Minibinder design against a BFN domain-containing protein from Planctomycetota

The site on this BFN domain-containing protein posed a problem of mixed chemistry. Its β-strands carried leucine, valine and tryptophan side chains that are costly to leave in water, while the loops beside them carried acidic and basic groups that are costly to bury. A binder had to cover the first kind while leaving the second either paired or solvated.

Target sequence: MMIEMVLSRIVTSDKRETQLIWLKEREGERSFAILIGPCEARAIEYHIKKFPTPRPLTHDLLASVITELNCQLERIEITELKNGIYFARLIIRQDGEVVEVDSRPSDAIALALRHNSPIFCAEKVIEEAAQFP

Starting design, a 91-residue minibinder: MLSEEKIEKIRKAAEKYKDDGELYKKYLSYRIRLLEKMDDEMDYKIKDVAPPSKGPYQADLFAAVLYAAIKEGIKSSEVIEILKELLEEEQ

Structure prediction before any mutation:
Amino acid sequence: MMIEMVLSRIVTSDKRETQLIWLKEREGERSFAILIGPCEARAIEYHIKKFPTPRPLTHDLLASVITELNCQLERIEITELKNGIYFARLIIRQDGEVVEVDSRPSDAIALALRHNSPIFCAEKVIEEAAQFP
Amino acid sequence: MLSEEKIEKIRKAAEKYKDDGELYKKYLSYRIRLLEKMDDEMDYKIKDVAPPSKGPYQADLFAAVLYAAIKEGIKSSEVIEILKELLEEEQ
């Protein structure tokens, strides 16, 4: 069962490799944190803050490629938590057909924000992450 | 050297929902494991994007500990020691 989530918090550092985001249920109380890298954290933070850049960041470029190929990012899905690693996929519609692309949650979220696409998480992942690894 | 005042601030943030017994212990363990993956220096910035979740079972309890540590300049390793002491007290 897939549960719609929203990004609720971001924790960043200019100096550290490990950064964090929180996801929470859009219409519920469960939430959890995901450890992410600095590149993806910057992509998320810059979009949230609407910070202008002179050239597209990598995630801006990726979002543009999807659009320019006449595809639609319908949603992203966080599907598994294995050994502390979260797995996600992009659900892209191309000419009426669905294409699934493996992704880190951090990259998927950065793209979903740019396309205003919904974020989903498998309930089993929420239960594992919110209570425990 | 970490002062008793700073230790108490971390303890209070971590104990906020202590009445939940076994879930409280699971939350302590979860916080320890996340902190072990973070850098030791707590020079992070926090930005809330949506209203936080309510209730004692939410990752927001971890955020409270993290926020206190950042505000007080307490290293991740020092927070981990405090949380381990709290976990020992519950066992």

The structures and binding effects described here were all computed, and none was measured. Each mutant was made from, and compared with, the best design up to that point, called the parent.

Mutant 1. The replacement Glu41→Met was predicted to weaken binding. In the parent, this binder loop residue lay against target Arg16, and the mutant could not be placed on the target with confidence. Methionine has a similar reach but no charge, so the loss of an acid beside the arginine was a plausible cause. The parent was kept.

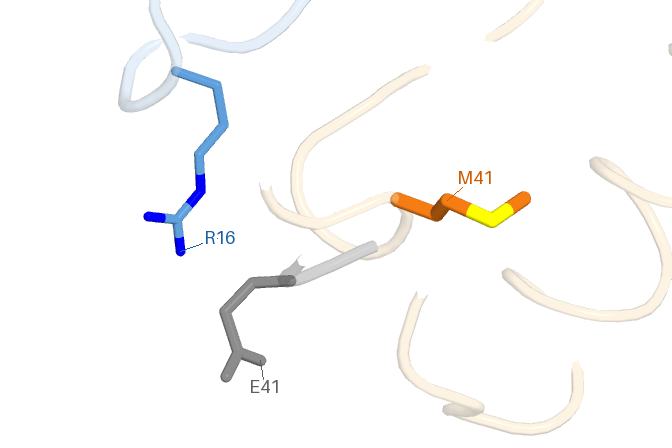
Glu41→Met, laid onto the parent's pose near Arg16, with the old side chain gray, the new one orange and target residues blue. Each close-up shows one of several predicted models, with close polar atoms joined by dashes; the text counts only contacts that most of the models share.

Mutant 2. With Gln58→Asn and Leu66→Asp, both in the binder's third helix, the design ranked far lower and had no reliable pose. Gln58 had made no consistent target contact, whereas Leu66 had rested on target Val11. A carboxylate in that nonpolar spot was the likelier problem, though the two changes were not separated.

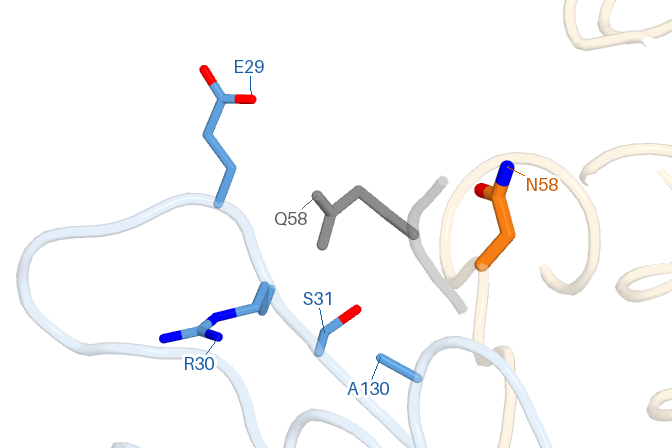
Gln58→Asn, laid onto the parent's pose near target Glu29, Arg30, Ser31 and Ala130.

Mutant 3. Val49→His made the design much less likely to bind, by the model. Just past the binder's strand, Val49 had nestled against target Leu7, Ser8 and Ile48 while hydrogen-bonding to Ser8, backbone to backbone. No dependable pose emerged for the mutant, suggesting that a larger, polar ring did not suit this mostly aliphatic niche.

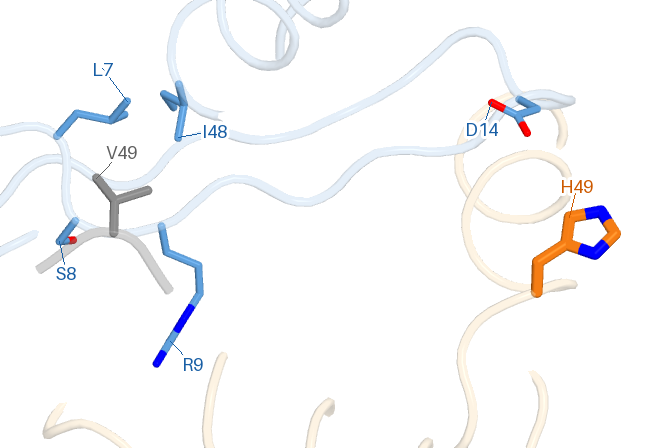
Val49→His, laid onto the parent's pose among target Leu7, Ser8, Arg9 and Ile48.

Mutant 4. Together, Gln58→Pro and Ala59→Gly were predicted to boost binding greatly. Pro58 reached target Ala130, where glutamine had found no regular partner. Gly59 gave up alanine's packing against target Trp22, Ser31 and Phe32, but kept the backbone hydrogen bond to Trp22 and added bonding to Ser31. The binder's second helix also gained contacts, with Tyr30, Arg33 and Leu34 meeting target Ala130, Gln131 and Pro133, respectively. Proline suits the start of a helix, and removing a methyl group may have allowed a closer approach, but neither effect was isolated. This mutant became the parent.

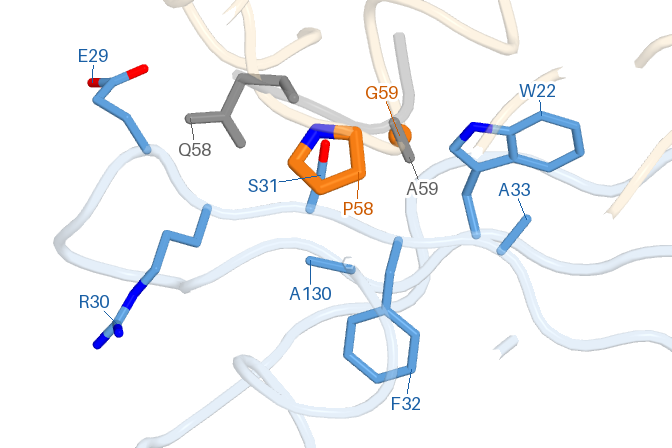
Gln58→Pro and Ala59→Gly with target residues including Trp22, Ser31, Phe32 and Ala130.

Mutant 5. The pair Tyr30→Arg and Val49→Leu ranked lower. Binder Tyr30 had covered target Ala129, Ala130 and Pro133 and hydrogen-bonded to the Ala33 backbone. Arginine found other backbone partners but packed only against Ala129, and the helix's other contacts with target Gln131 and Pro133 disappeared. Leu49 retained valine's contacts and added target Arg9, so the missing aromatic ring seemed the more probable cause.

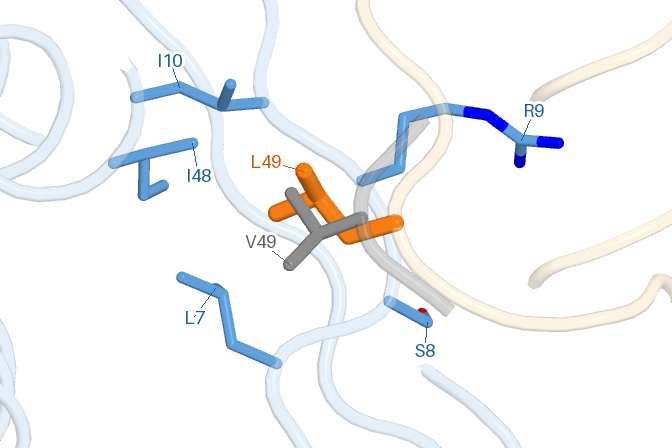
Val49→Leu beside target Leu7, Ser8, Arg9, Ile10 and Ile48.

Mutant 6. Leu34→Asp, in the second helix, was predicted to be very harmful. Leucine had lain against target Leu35 and Pro133, while aspartate made no lasting contact. Binder Tyr30, Arg33 and Lys37 also lost hydrogen bonds to the target backbone. A short, charged side chain apparently could not hold the helix on this nonpolar surface.

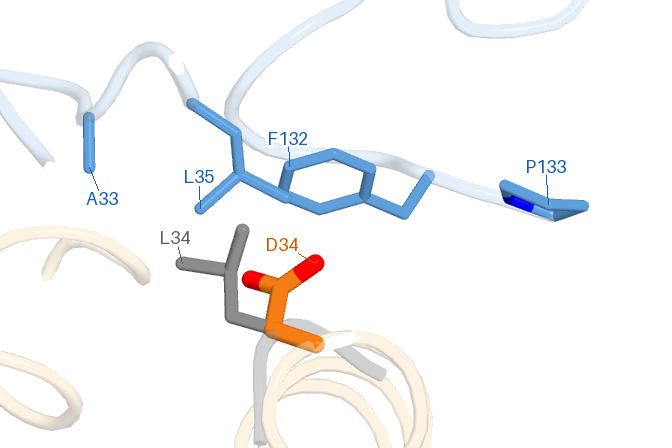
Leu34→Asp near target Ala33, Leu35, Phe132 and Pro133.

Mutant 7. Tyr44→Phe was predicted to diminish binding sharply. In the loop before the binder's strand, tyrosine had sat against target Val11, Ser13 and Arg16 and hydrogen-bonded to the Thr18 backbone. The mutant's placement was uncertain. Only the hydroxyl had been removed, which suggested that this parent needed a polar tip on the ring, whether for that bond or for the shape of its own loop.

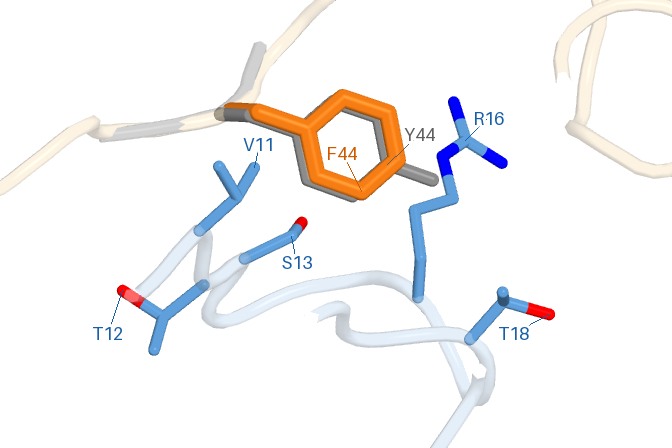
Tyr44→Phe among target Val11, Ser13, Arg16 and Thr18.

Mutant 8. Combining the loop replacements Asp39→Lys and Tyr57→His left the design far less likely to bind, by the model, with no trustworthy pose. Asp39 had touched target Arg16 and hydrogen-bonded to the backbone of Glu17 and Thr18, and Tyr57 had leaned on target Glu29 and Arg30. Lysine would bring like charge toward Arg16 and histidine would offer a smaller ring, so either could have contributed.

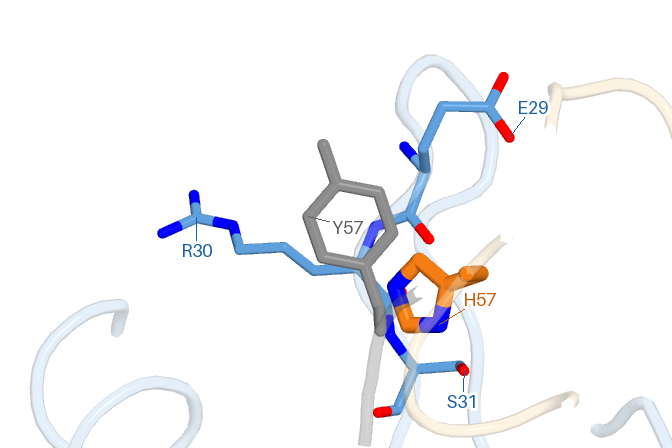
Tyr57→His, laid onto the parent's pose near target Glu29, Arg30 and Ser31.

Mutant 9. Pro51→Glu with Ser53→Gln ranked much lower. In the binder loop after the strand, the Pro51 backbone had hydrogen-bonded to target Lys24, and Ser53 to the backbone of target Glu29. The new residues only grazed the target, and binder Lys54, Asp60 and Phe62 lost contacts too. The loop may have depended on proline's rigidity, serine's short reach, or both.

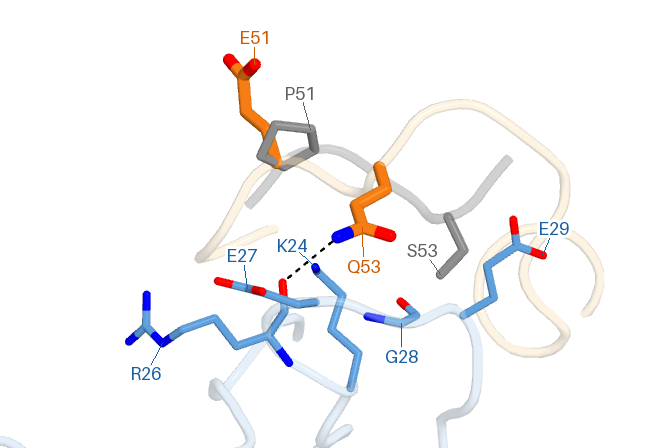
Pro51→Glu and Ser53→Gln near target Lys24, Glu27, Gly28 and Glu29, with the parent laid onto the new pose.

Mutant 10. Asp48→Asn, Ser53→Ala and Tyr57→Phe were jointly predicted to weaken binding. On the binder's strand, Asn48 made a hydrogen bond to target Arg9 in place of a salt bridge. Ala53 still touched target Glu29 but could not bond to its backbone, and Phe57 packed as tyrosine had. Polar interactions had thus been reduced in two places, and the cost could not be assigned to one replacement.

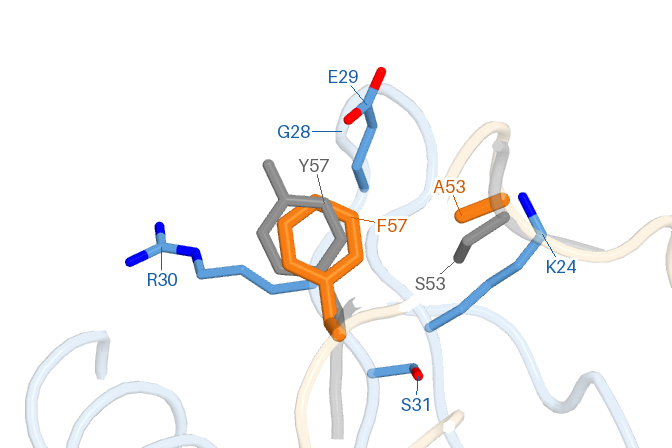
Ser53→Ala and Tyr57→Phe beside target Lys24, Glu29, Arg30 and Ser31.

Mutant 11. Ala50→Lys and Asp60→Gln were predicted to be strongly harmful, and the complex could not be modelled with confidence. Ala50 had paired its backbone with target Ser8, while Asp60, in the third helix, had hydrogen-bonded to target Ser31. One replacement added a positive charge and the other removed a negative one, probably a poor combination near target Arg9 and Lys24.

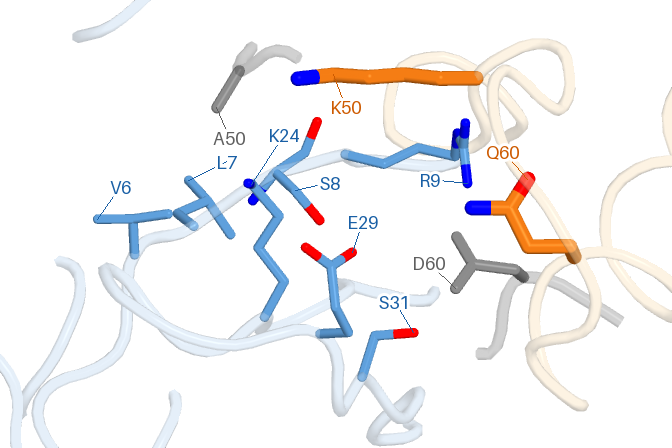
Ala50→Lys and Asp60→Gln, laid onto the parent's pose near target Ser8, Arg9, Lys24 and Ser31.

Mutant 12. The combination of Glu8→Lys, Arg31→Ile and Asp48→Asn ranked higher. Binder positions 8 and 31, in the first and second helices, had no stable target contact before or after, and Asn48 again traded the Arg9 salt bridge for a hydrogen bond. Elsewhere, binder Tyr30 gained packing against target Trp22, and Leu34 against both Leu20 and Trp22. Binder Arg33, Asp39 and Tyr44 each lost a hydrogen bond to the target backbone, so the Tyr44 bond was evidently dispensable here. Better seating of the second helix may have outweighed those losses, though the contacts did not show which replacement caused it. All three passed into the new parent.

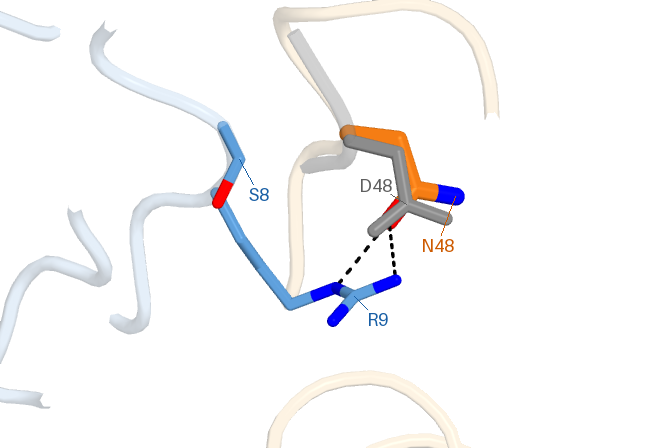
Asp48→Asn beside target Ser8 and Arg9.

Mutant 13. Leu34→Tyr with Asn48→Glu was predicted to diminish binding substantially. Glu48 restored a salt bridge to target Arg9. Tyr34 touched target Leu20, Ala33 and Leu35 but lacked leucine's contacts with Trp22 and Pro133, and binder Tyr30 also came away from Trp22. The larger ring may have disturbed the nonpolar cluster, although a cost from Glu48 could not be excluded.

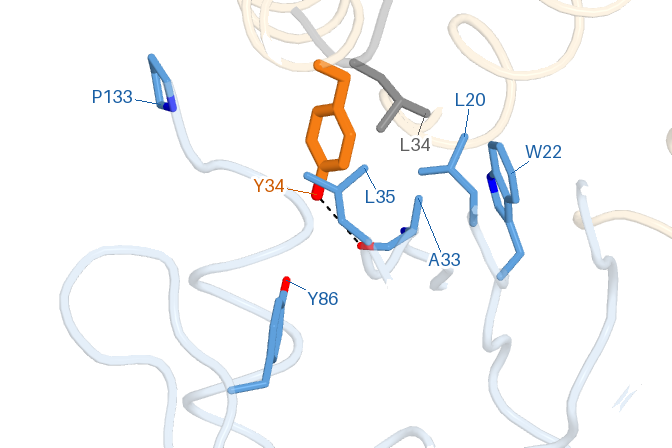
Leu34→Tyr among target Leu20, Trp22, Ala33, Leu35 and Pro133.

Mutant 14. Lys37→Arg was predicted to be harmless, with no clear benefit, and the parent stayed. From the second helix, both side chains lay along target Leu35 and Pro133 and hydrogen-bonded to the Pro133 backbone, and arginine also touched Phe132. Either long, basic residue appeared able to fill this role.

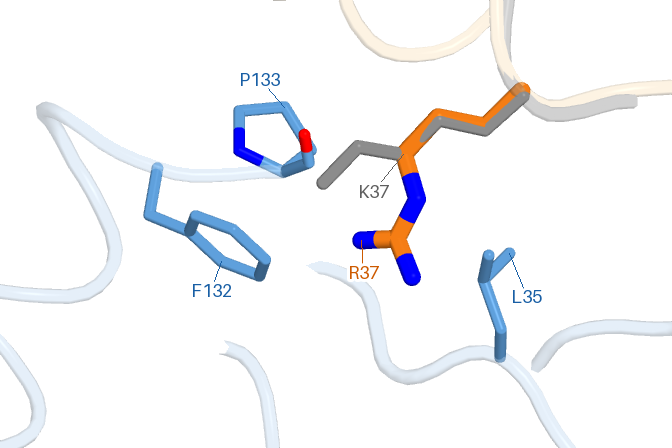
Lys37→Arg beside target Leu35, Phe132 and Pro133.

Mutant 15. Lys45→Asn ranked about level with the parent and was not carried forward. This strand residue kept its backbone pairing with target Thr12 but lost the salt bridge to target Asp14, while binder Ile31 gained contact with target Trp22. The backbone bond seemed to matter more than the charge pair.

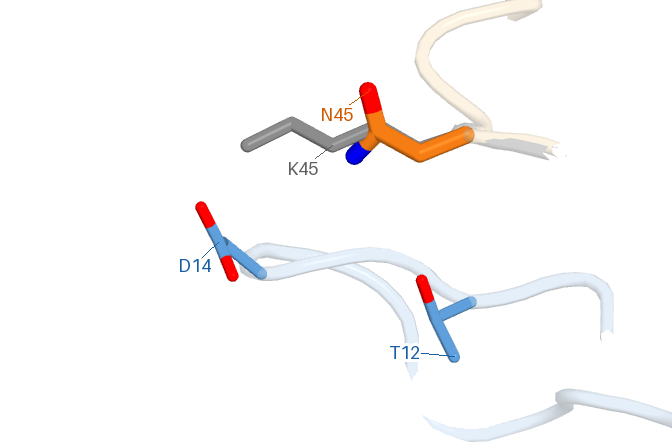
Lys45→Asn near target Thr12 and Asp14.

Mutant 16. Lys37→Val, Glu41→Gln and Asp43→Tyr together made binding much less likely, by the model. Val37 kept contact with target Leu35 but no longer reached Pro133. Gln41 scarcely met target Arg16, Tyr43 could not reproduce aspartate's salt bridge to it, and binder Tyr44 lost contact with it as well. Stripping acids from around Arg16 was consistent with the Glu41→Met result, but the shortened residue 37 may have shared the blame.

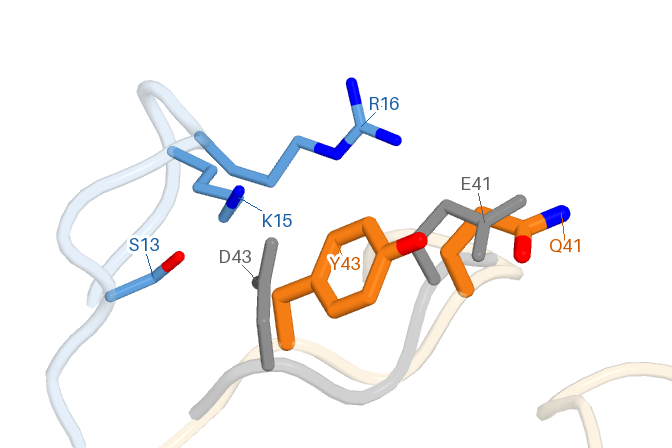
Glu41→Gln and Asp43→Tyr near target Ser13, Lys15 and Arg16.

Mutant 17. Arg33→Asn left predicted binding essentially unchanged, and the parent was retained. Both residues touched target Pro133 from the second helix, so arginine's length and charge appeared unnecessary there.

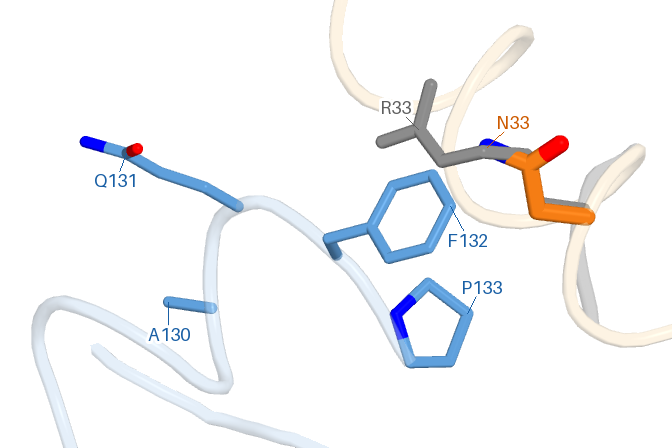
Arg33→Asn near target Ala130, Gln131, Phe132 and Pro133.

Mutant 18. Lys47→Ile was predicted to strengthen binding. This strand position kept its backbone pairing and packing with target Ile10, while its other contacts moved from target Ile48 to target Glu45 and Lys49. Binder Lys45 switched its salt bridge from Asp14 to the target's Glu45. Isoleucine favors β-strands and suits a nonpolar neighbor, and it removed a positive charge near target Lys49, any of which could have helped. The mutant became the parent.

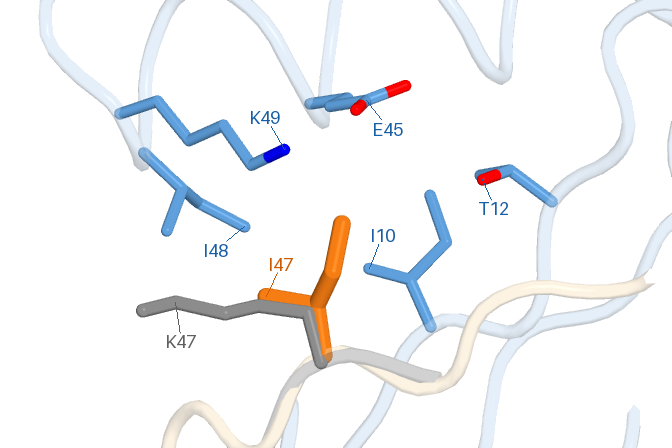
Lys47→Ile among target Ile10, Thr12, Glu45, Ile48 and Lys49.

Mutant 19. Ala50→Ile with Asp60→Glu ranked about the same, so the parent stood. Ile50 preserved the backbone pairing with target Ser8, and Glu60 kept the salt bridge that Asp60 by then made with target Arg9. Binder Leu66 regained contact with target Val11, while Tyr57 lost a hydrogen bond to the target's Gly28 backbone. The contrast with mutant 11, though on a different parent, suggested that charge mattered more than size at these positions.

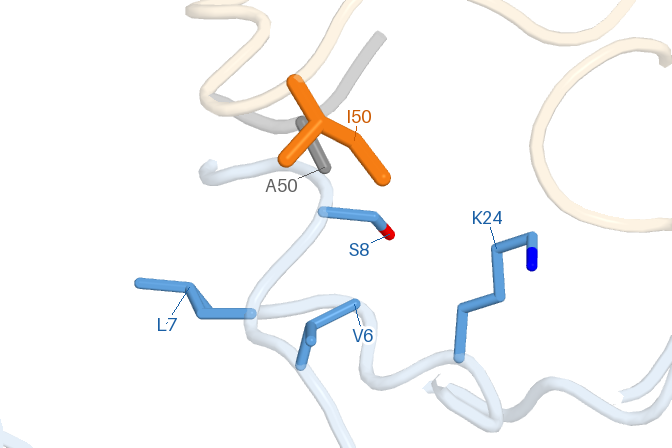
Ala50→Ile beside target Val6, Leu7, Ser8 and Lys24.

The best design overall was mutant 18, which ranked far higher than the start and had a confidently predicted interface. It carried Glu8→Lys, Arg31→Ile, Lys47→Ile, Asp48→Asn, Gln58→Pro and Ala59→Gly.

Final sequence: MLSEEKIKKIRKAAEKYKDDGELYKKYLSYIIRLLEKMDDEMDYKIINVAPPSKGPYPGDLFAAVLYAAIKEGIKSSEVIEILKELLEEEQ

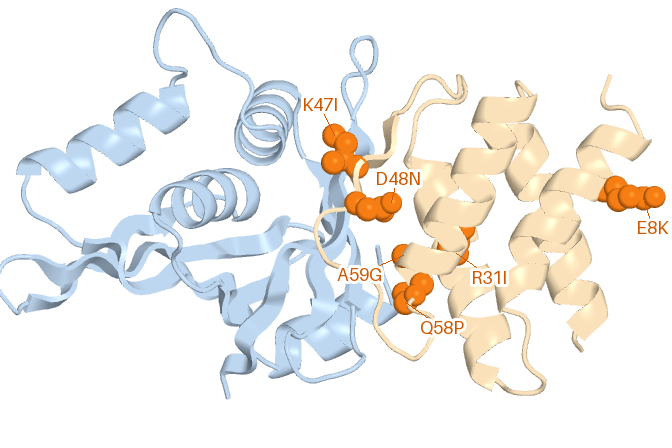
The final complex, with the target pale blue, the binder pale orange and side chains that differ from the start as orange spheres.

The predictions favored a binder that paired its backbone with target Ser8, Ile10 and Thr12 through positions 45, 47, 49 and 50, with branched nonpolar side chains at Ile47 and Val49. They also favored covering target Leu20, Trp22 and Pro133 with an aromatic Tyr30 and an aliphatic Leu34, supported by lysine or arginine at 37. Pro58 and Gly59, tested as a pair, suited the start of the third helix.

Around that core, the model preferred acids at binder positions 39, 41 and 43 facing target Arg16, tyrosine at 44, and an acid at 60 near target Arg9, while a neutral amide sufficed at 48. Binder positions 33, 45 and 50 tolerated some variation. The clearest changes to avoid, each predicted to be harmful alone, were aspartate at 34, methionine at 41, phenylalanine at 44 and histidine at 49. Evidence from combined replacements also argued against altering Pro51 and Ser53, placing an acid at 66, or pointing more positive charge at the target's basic residues.